Q: The target is 50S ribosomal protein L7Ae from Candidatus Lokiarchaeota: MSYVDYDVPDALKNKVLDFVKNTVKKNGRIKKGMNECTKSIERSKAKLVVIASDISPAEIVMHLPPIAQEKKIPYVFVNTKAELGKAAEIHTPCSALAILEFDKSIEADFKEILKQTSNLRK

The starting binder is a nanobody: QVQLQESGGGLVQAGGSLRLSCAASGGTSSLSLMGWFRQAPGKEREFVAASYRNSVYRYYADSVRGRFTISRDNAKNTVYLEMNSLKPEDTAVYYCAAPRRAVPGLLRPEAYDFWGQGTQVTVSS

Here is the predicted structure of the unmutated complex.
């Protein structure tokens, strides 16, 4: 049972990974890992949820798209937990993360990501 | 306290149809995820289907995909399981379930906090 419910072009995946990296670099706030991501969605604190596409079993993260949808929180897929962990500057793979706060200097990038994800999920 | 009550079980011939209902009452009435599990004699309780309150997502076990349909009436806090093309292997006690909060592992019974008493479905060959 696949949890990846829309196709994300490689260019957008790279833009998302860069946004995660820049959020960390500019002292933004992210919550890393499936459990913290889940809590951030439920509490309506997440502005964007990033989910790796290579999680097995899918049961680990398959609840994230529907709960994000219920809270009207955007979510997007990247290729691997390894590259997501690297973008978040942690030493371990990252199955999912939530971006809560980011510097104004990257707000334009955030808005572009939201625009592209909105167009894809239609 | 949230309470779940199933109805609609019974005896049906193979190829037939049944519709199960599960009404939620008590406590805060806005359960997000509601689902169905079943338990055949001598087997562990297994996932059948689940639906979120305000999402288009419907989840089905592979064994029932294409034959069973889950739907919700949010105004009545009720979830339905429409079972078509029933087979003898669908014979089981069917349970309605809901978790207290959003959870990983929605295919596993351990993720669910509230359970109904169950309704028997028997499919004769």
């Amino acid at each position: 049972m696949s949890y990846v419910d829309y196709d994300v072009p490689d260019a957008l995946k790279n833009k998302v990974l860069d946004f995660v990296k820049n959020t960390v670099k500019k002292n933004g706030r992210i919550k890393k890992g499936m459990n913290e991501c889940t809590k951030s969605i439920e509490r309506s604190k997440a502005k964007l949820v990033v989910i790796a596409s290579d999680i097995s079993p899918a049961e680990i993260v398959m609840h994230l798209p529907p709960i994000a949808q219920e809270k009207k929180i955007p979510y997007v897929f990247v290729n691997t937990k390894a590259e997501l962990g690297k973008a978040a500057e942690i030493h371990t793979p990252c199955s999912a993360l939530a971006i809560l706060e980011f510097d104004k200097s990257i707000e334009a990038d955030f808005k572009e990501i939201l625009k592209q994800t909105s167009n894809l999920r239609k | 306290q949230v309470q779940l009550q199933e109805s609609g079980g019974g005896l049906v011939q193979a190829g037939g149809s049944l519709r199960l209902s599960c009404a939620a009452s008590g406590g805060t009435s806005s359960l997000s995820l509601m689902g169905w599990f079943r338990q055949a004699p001598g087997k562990e309780r297994e996932f059948v289907a689940a639906s979120y309150r305000n999402s288009v997502y419907r989840y089905y076990a592979d064994s029932v995909r294409g034959r069973f349909t889950i739907s919700r009436d949010n105004a009545k806090n009720t979830v339905y399981l429409e079972m078509n093309s029933l087979k003898p292997e669908d014979t089981a006690v069917y349970y309605c379930a809901a978790p207290r909060r959003a959870v990983p592992g929605l295919l596993r019974p351990e993720a669910y906090d509230f359970w109904g008493q169950g309704t028997q479905v028997t499919v004769s060959s």

Numbering sequentially along each chain, how does it sit?

A: Its CDR2 lies against the target's helical stretch from M62 to E70, and CDR1 also reaches E70. CDR3 covers target M34, E42 and residues from E59 to I67. All structures and effects on binding here are computed, not measured.

Q: Binder G105, in CDR3, only grazes target E59. How does G105F alter the predicted interaction?

A: It enhances it, and this variant becomes the incumbent. F105 packs against target E59 and I60 and forms a backbone-to-backbone hydrogen bond with E59, while binder P104 gains contact with I60. The ring probably covers surface that glycine left bare.

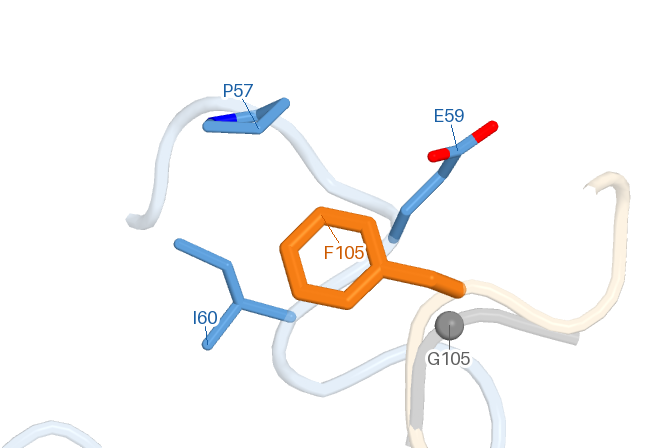
G105F beside target P57, E59 and I60, with the old side chain gray, the new one orange and target residues blue. Throughout, dashed lines are the polar contacts of just the one model drawn; only those that persist from model to model count as bonds in the text.

Q: Binder V103, in CDR3, just brushes target H63. Is V103R positive, negative or null for predicted affinity?

A: Positive, most likely, so it is carried forward. Arginine also only brushes H63, and binder Y52 loses target I67, so the contacts don't explain the gain.

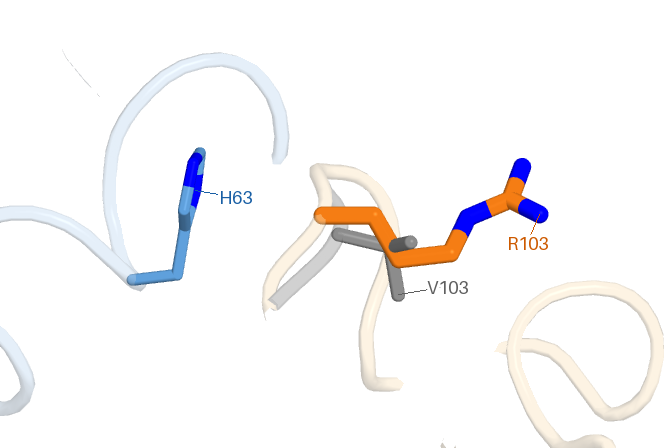
V103R near target H63.

Q: Binder Y59, in CDR2, rests on target M1 and M62, and P104, in CDR3, on M34, I60 and H63. Does predicted binding survive Y59R with P104N intact?

A: No, it weakens sharply, and the incumbent stays. The variant has no reliable placement. Both mutations put polar groups against largely nonpolar surface, but their effects can't be separated here.

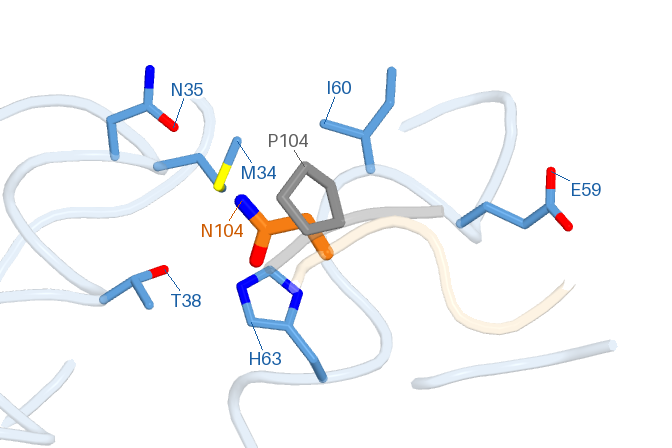
P104N laid onto the earlier design's pose, near target M34, I60 and H63.

Q: Binder Y52, in CDR2, lies against target P66 and E70. Does Y52E tighten or loosen the modelled complex?

A: It loosens it greatly, leaving no dependable pose, and is dropped. Losing the ring over P66 is a plausible cause, perhaps compounded by a negative charge near E70.

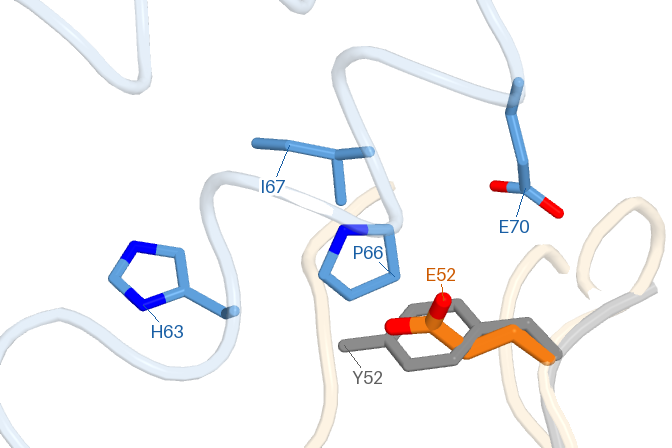
Y52E laid onto the earlier design's pose, near target P66 and E70.

Q: Binder A102, in CDR3, touches target E42 and I67, and its backbone hydrogen-bonds to E42. Is A102V a predicted gain, loss or wash?

A: A loss, so alanine stays. Valine contacts target H63 and I67 but loses E42. Binder S32, Y52 and R53 lose contacts with target E70, while N54 and S55 gain hydrogen bonds to it. The branched side chain may nudge the binder out of position.

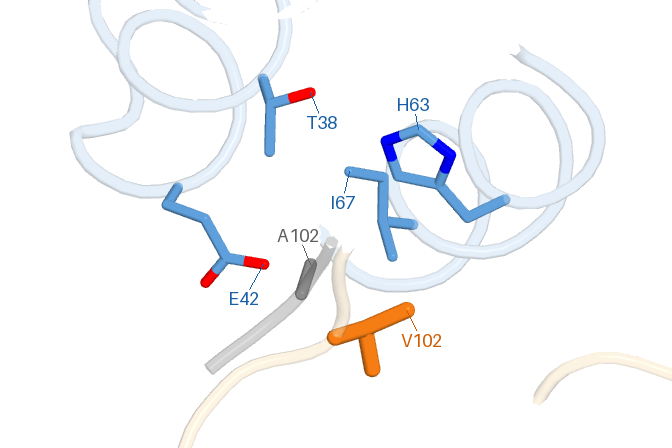
A102V among target E42, H63 and I67.

Q: Binder F105 sits on target E59 and I60, with its backbone bond to E59. Does F105I cost any predicted binding?

A: Yes, a great deal, and it is discarded. No trustworthy pose emerges. Isoleucine is hydrophobic too, which suggests the ring's shape matters.

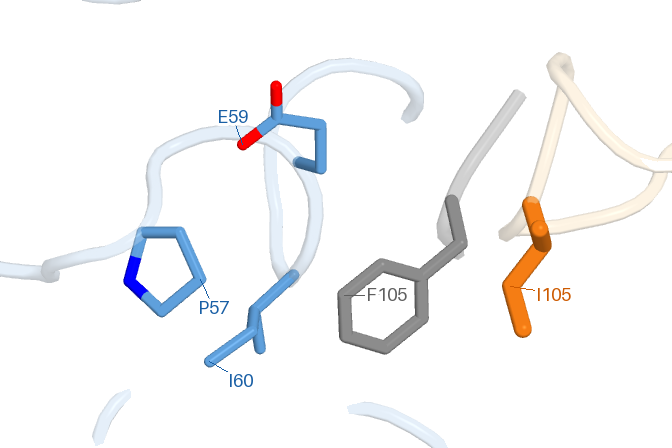
F105I beside target P57, E59 and I60.

Q: Binder Y59 contacts target M1 and M62. What does Y59S do to the modelled interaction?

A: It diminishes it severely, so tyrosine remains. With no convincing pose, the likely reason is that serine can't supply the ring's packing against methionine. Losing this tyrosine alone is enough for a large drop.

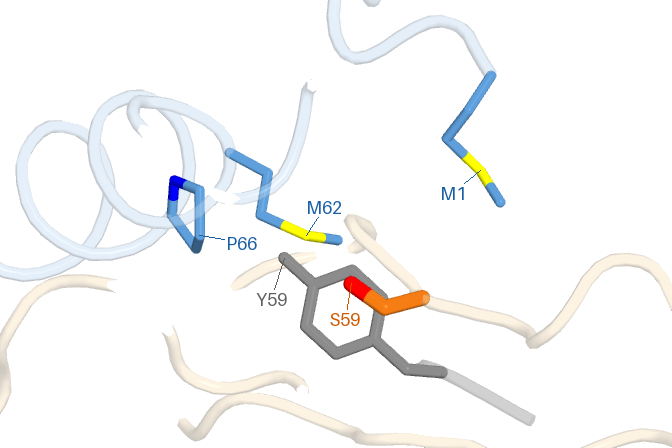
Y59S near target M1, M62 and P66.

Q: Back to binder F105, on target E59 and I60. How does F105L rate for predicted affinity?

A: Strongly negative, and the incumbent stands. Leucine keeps the backbone bond and packing with E59 but loses I60. Together with isoleucine, this suggests that an aliphatic side chain can't replace the broad, flat ring.

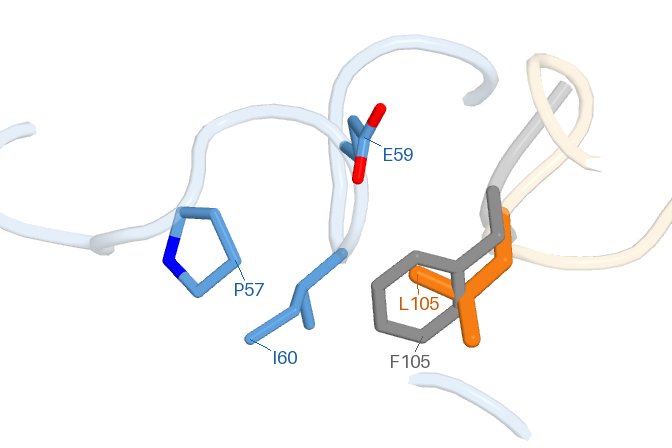
F105L beside target P57, E59 and I60.

Q: Binder Y52 again, against target P66 and E70. Does modelled binding come through Y52Q intact?

A: No, it falls steeply, with no settled pose, and Y52 is kept. Glutamine is neutral, so charge repulsion can't account for both results here. The missing ring fits both.

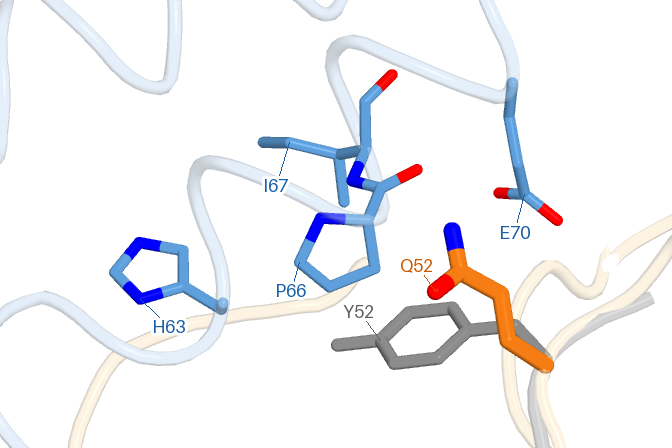
Y52Q laid onto the earlier design's pose, near target P66 and E70.

Q: Binder S32, in CDR1, hydrogen-bonds to target E70. In the model, does S32A tighten or loosen the complex?

A: It loosens it, so serine stays. Alanine makes no lasting contact, and binder R53 also loses its backbone bond to E70. The hydroxyl probably helps hold that carboxylate where both can reach it.

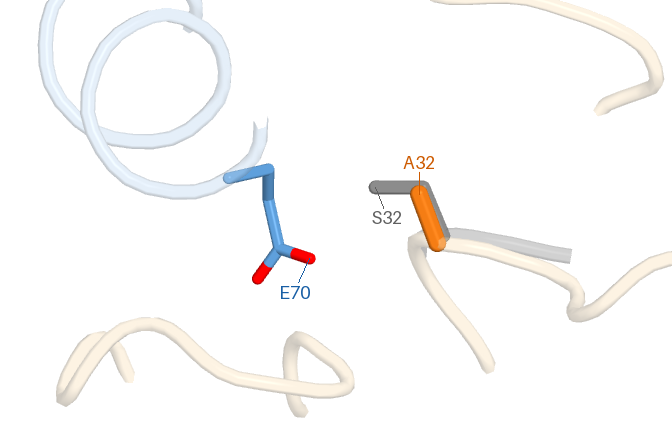
S32A near target E70.

Q: Binder L107, in CDR3, touches target M1, E59 and M62. Quick check on L107S: gain, loss or wash?

A: A predicted loss, and it is set aside. Serine hydrogen-bonds to E59 but gives up both methionines. The salt bridge from binder R108 to E59 also goes, as does packing of binder Y59 on target M1 and binder A102 on target E42. One hydrogen bond apparently can't repay all that.

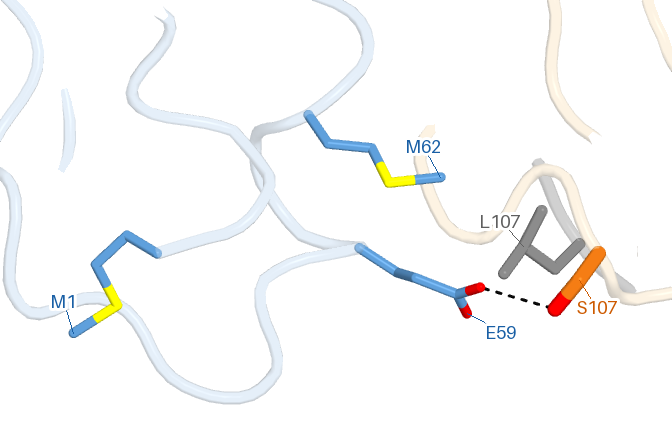
L107S near target M1, E59 and M62.

Q: In CDR3, binder F105 covers target E59 and I60, and L106 touches H63. Is there a predicted cost to F105H with L106A?

A: Yes, a large one, so neither is kept. The model finds no secure pose. Histidine's smaller, more polar ring may suit I60 poorly, but the shortened side chain at 106 could share the blame.

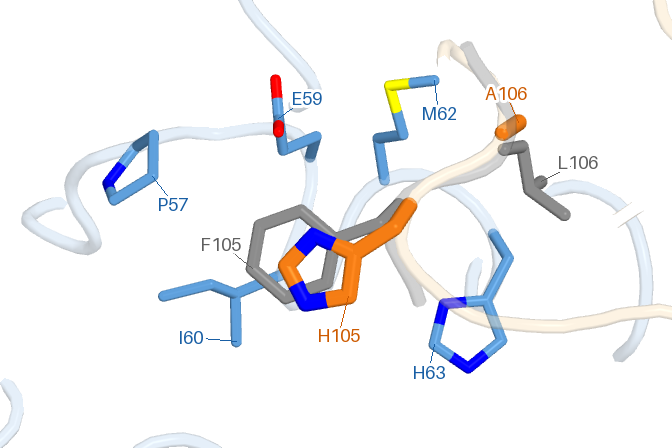
F105H and L106A near target E59, I60, M62 and H63.

Q: In CDR2, binder N54 contacts target E70, including a backbone hydrogen bond. Binder Y57 packs against target D5, P65, P66 and Q69 and hydrogen-bonds to D5. How do N54R and Y57F together alter the predicted interaction?

A: They enhance it, giving a new incumbent. R54 keeps the E70 contacts, while F57 stays on D5, P65 and P66 without the hydrogen bond. Binder V56 gains a backbone bond to target Q69, and binder Y59 leaves target M1. Arginine may suit the acidic surroundings, and the tyrosine hydroxyl seems dispensable, but neither mutation can be credited alone.

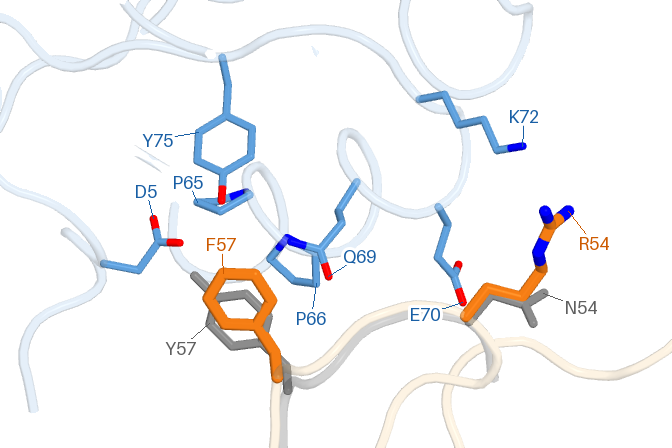
N54R and Y57F near target D5, P65, P66, Q69 and E70.

Q: Binder L106 touches target H63. Is L106P positive, negative or null in the prediction?

A: Null, most likely, so the incumbent is unchanged. Proline contacts target M62 instead, and binder F105 gains target P57. Binder Y59 loses its hydrogen bond to the M62 backbone, and binder L107 leaves target E59. These changes may roughly cancel.

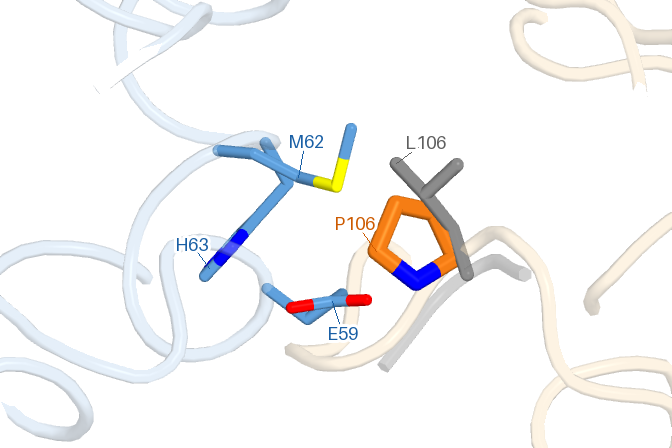
L106P near target E59, M62 and H63.

Q: Binder S55, in CDR2, rests on target P66 and Q69, and L106 still touches H63. Does predicted binding hold up under S55P with L106P?

A: Yes, and it improves, so both are kept. P55 has no persistent target contact, and P106 lies on M62. Binder Y52 and R54 leave target E70 for H63 and Q69 respectively, while binder R53 gains packing on E70. Since L106P alone was neutral, the gain points to S55P or the pairing, perhaps through a stiffer CDR2.

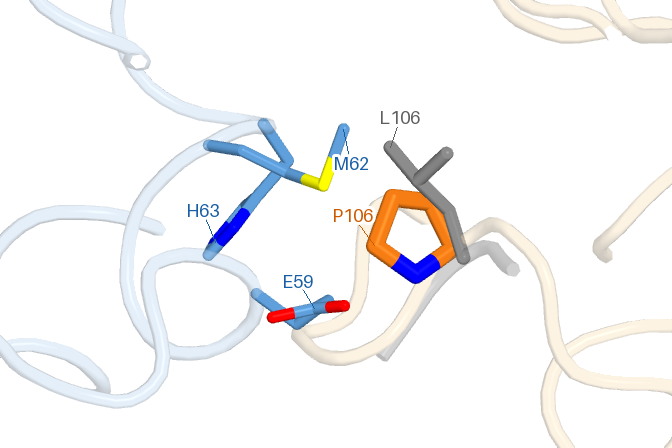
L106P, one of this variant's two mutations, near target E59, M62 and H63.

Q: Which design is best overall?

A: That last variant, carrying N54R, S55P, Y57F, V103R, G105F and L106P. It is predicted to bind far better than the start, with a confidently modelled interface.

Its sequence is: QVQLQESGGGLVQAGGSLRLSCAASGGTSSLSLMGWFRQAPGKEREFVAASYRRPVFRYYADSVRGRFTISRDNAKNTVYLEMNSLKPEDTAVYYCAAPRRARPFPLRPEAYDFWGQGTQVTVSS

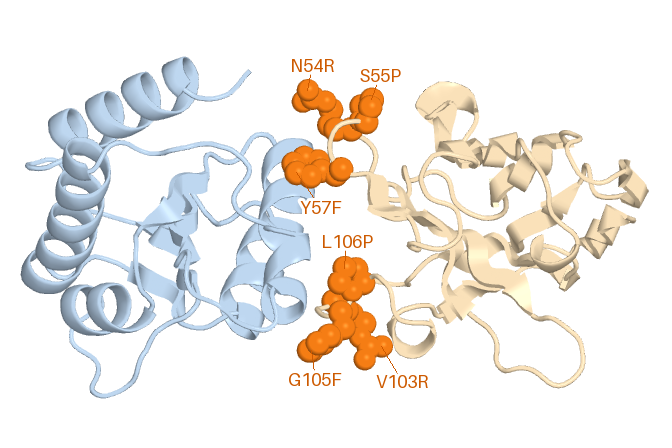
The whole final complex, with the target pale blue, the binder pale orange and side chains that differ from the start as orange spheres.

Q: What does this target want from a binder?

A: The predictions favor aromatic rings on its nonpolar patches: binder F105 over target P57, E59 and I60, binder Y52 and F57 around target P66, and binder Y59 on target M62. Binder P104 and L107 add nonpolar packing, on target I60 and M62 respectively. They also favor a small residue at binder 102, whose backbone bonds to target E42, and a hydroxyl at binder 32, which joins the R53 backbone in holding target E70. Arginines at binder 54 and 103 and prolines at 55 and 106 fit, though their roles are less clear.

They argue against replacing the rings at binder 52 or 59 with polar side chains, using an aliphatic side chain at 105, enlarging 102, or trading the packing at 107 for a hydrogen bond.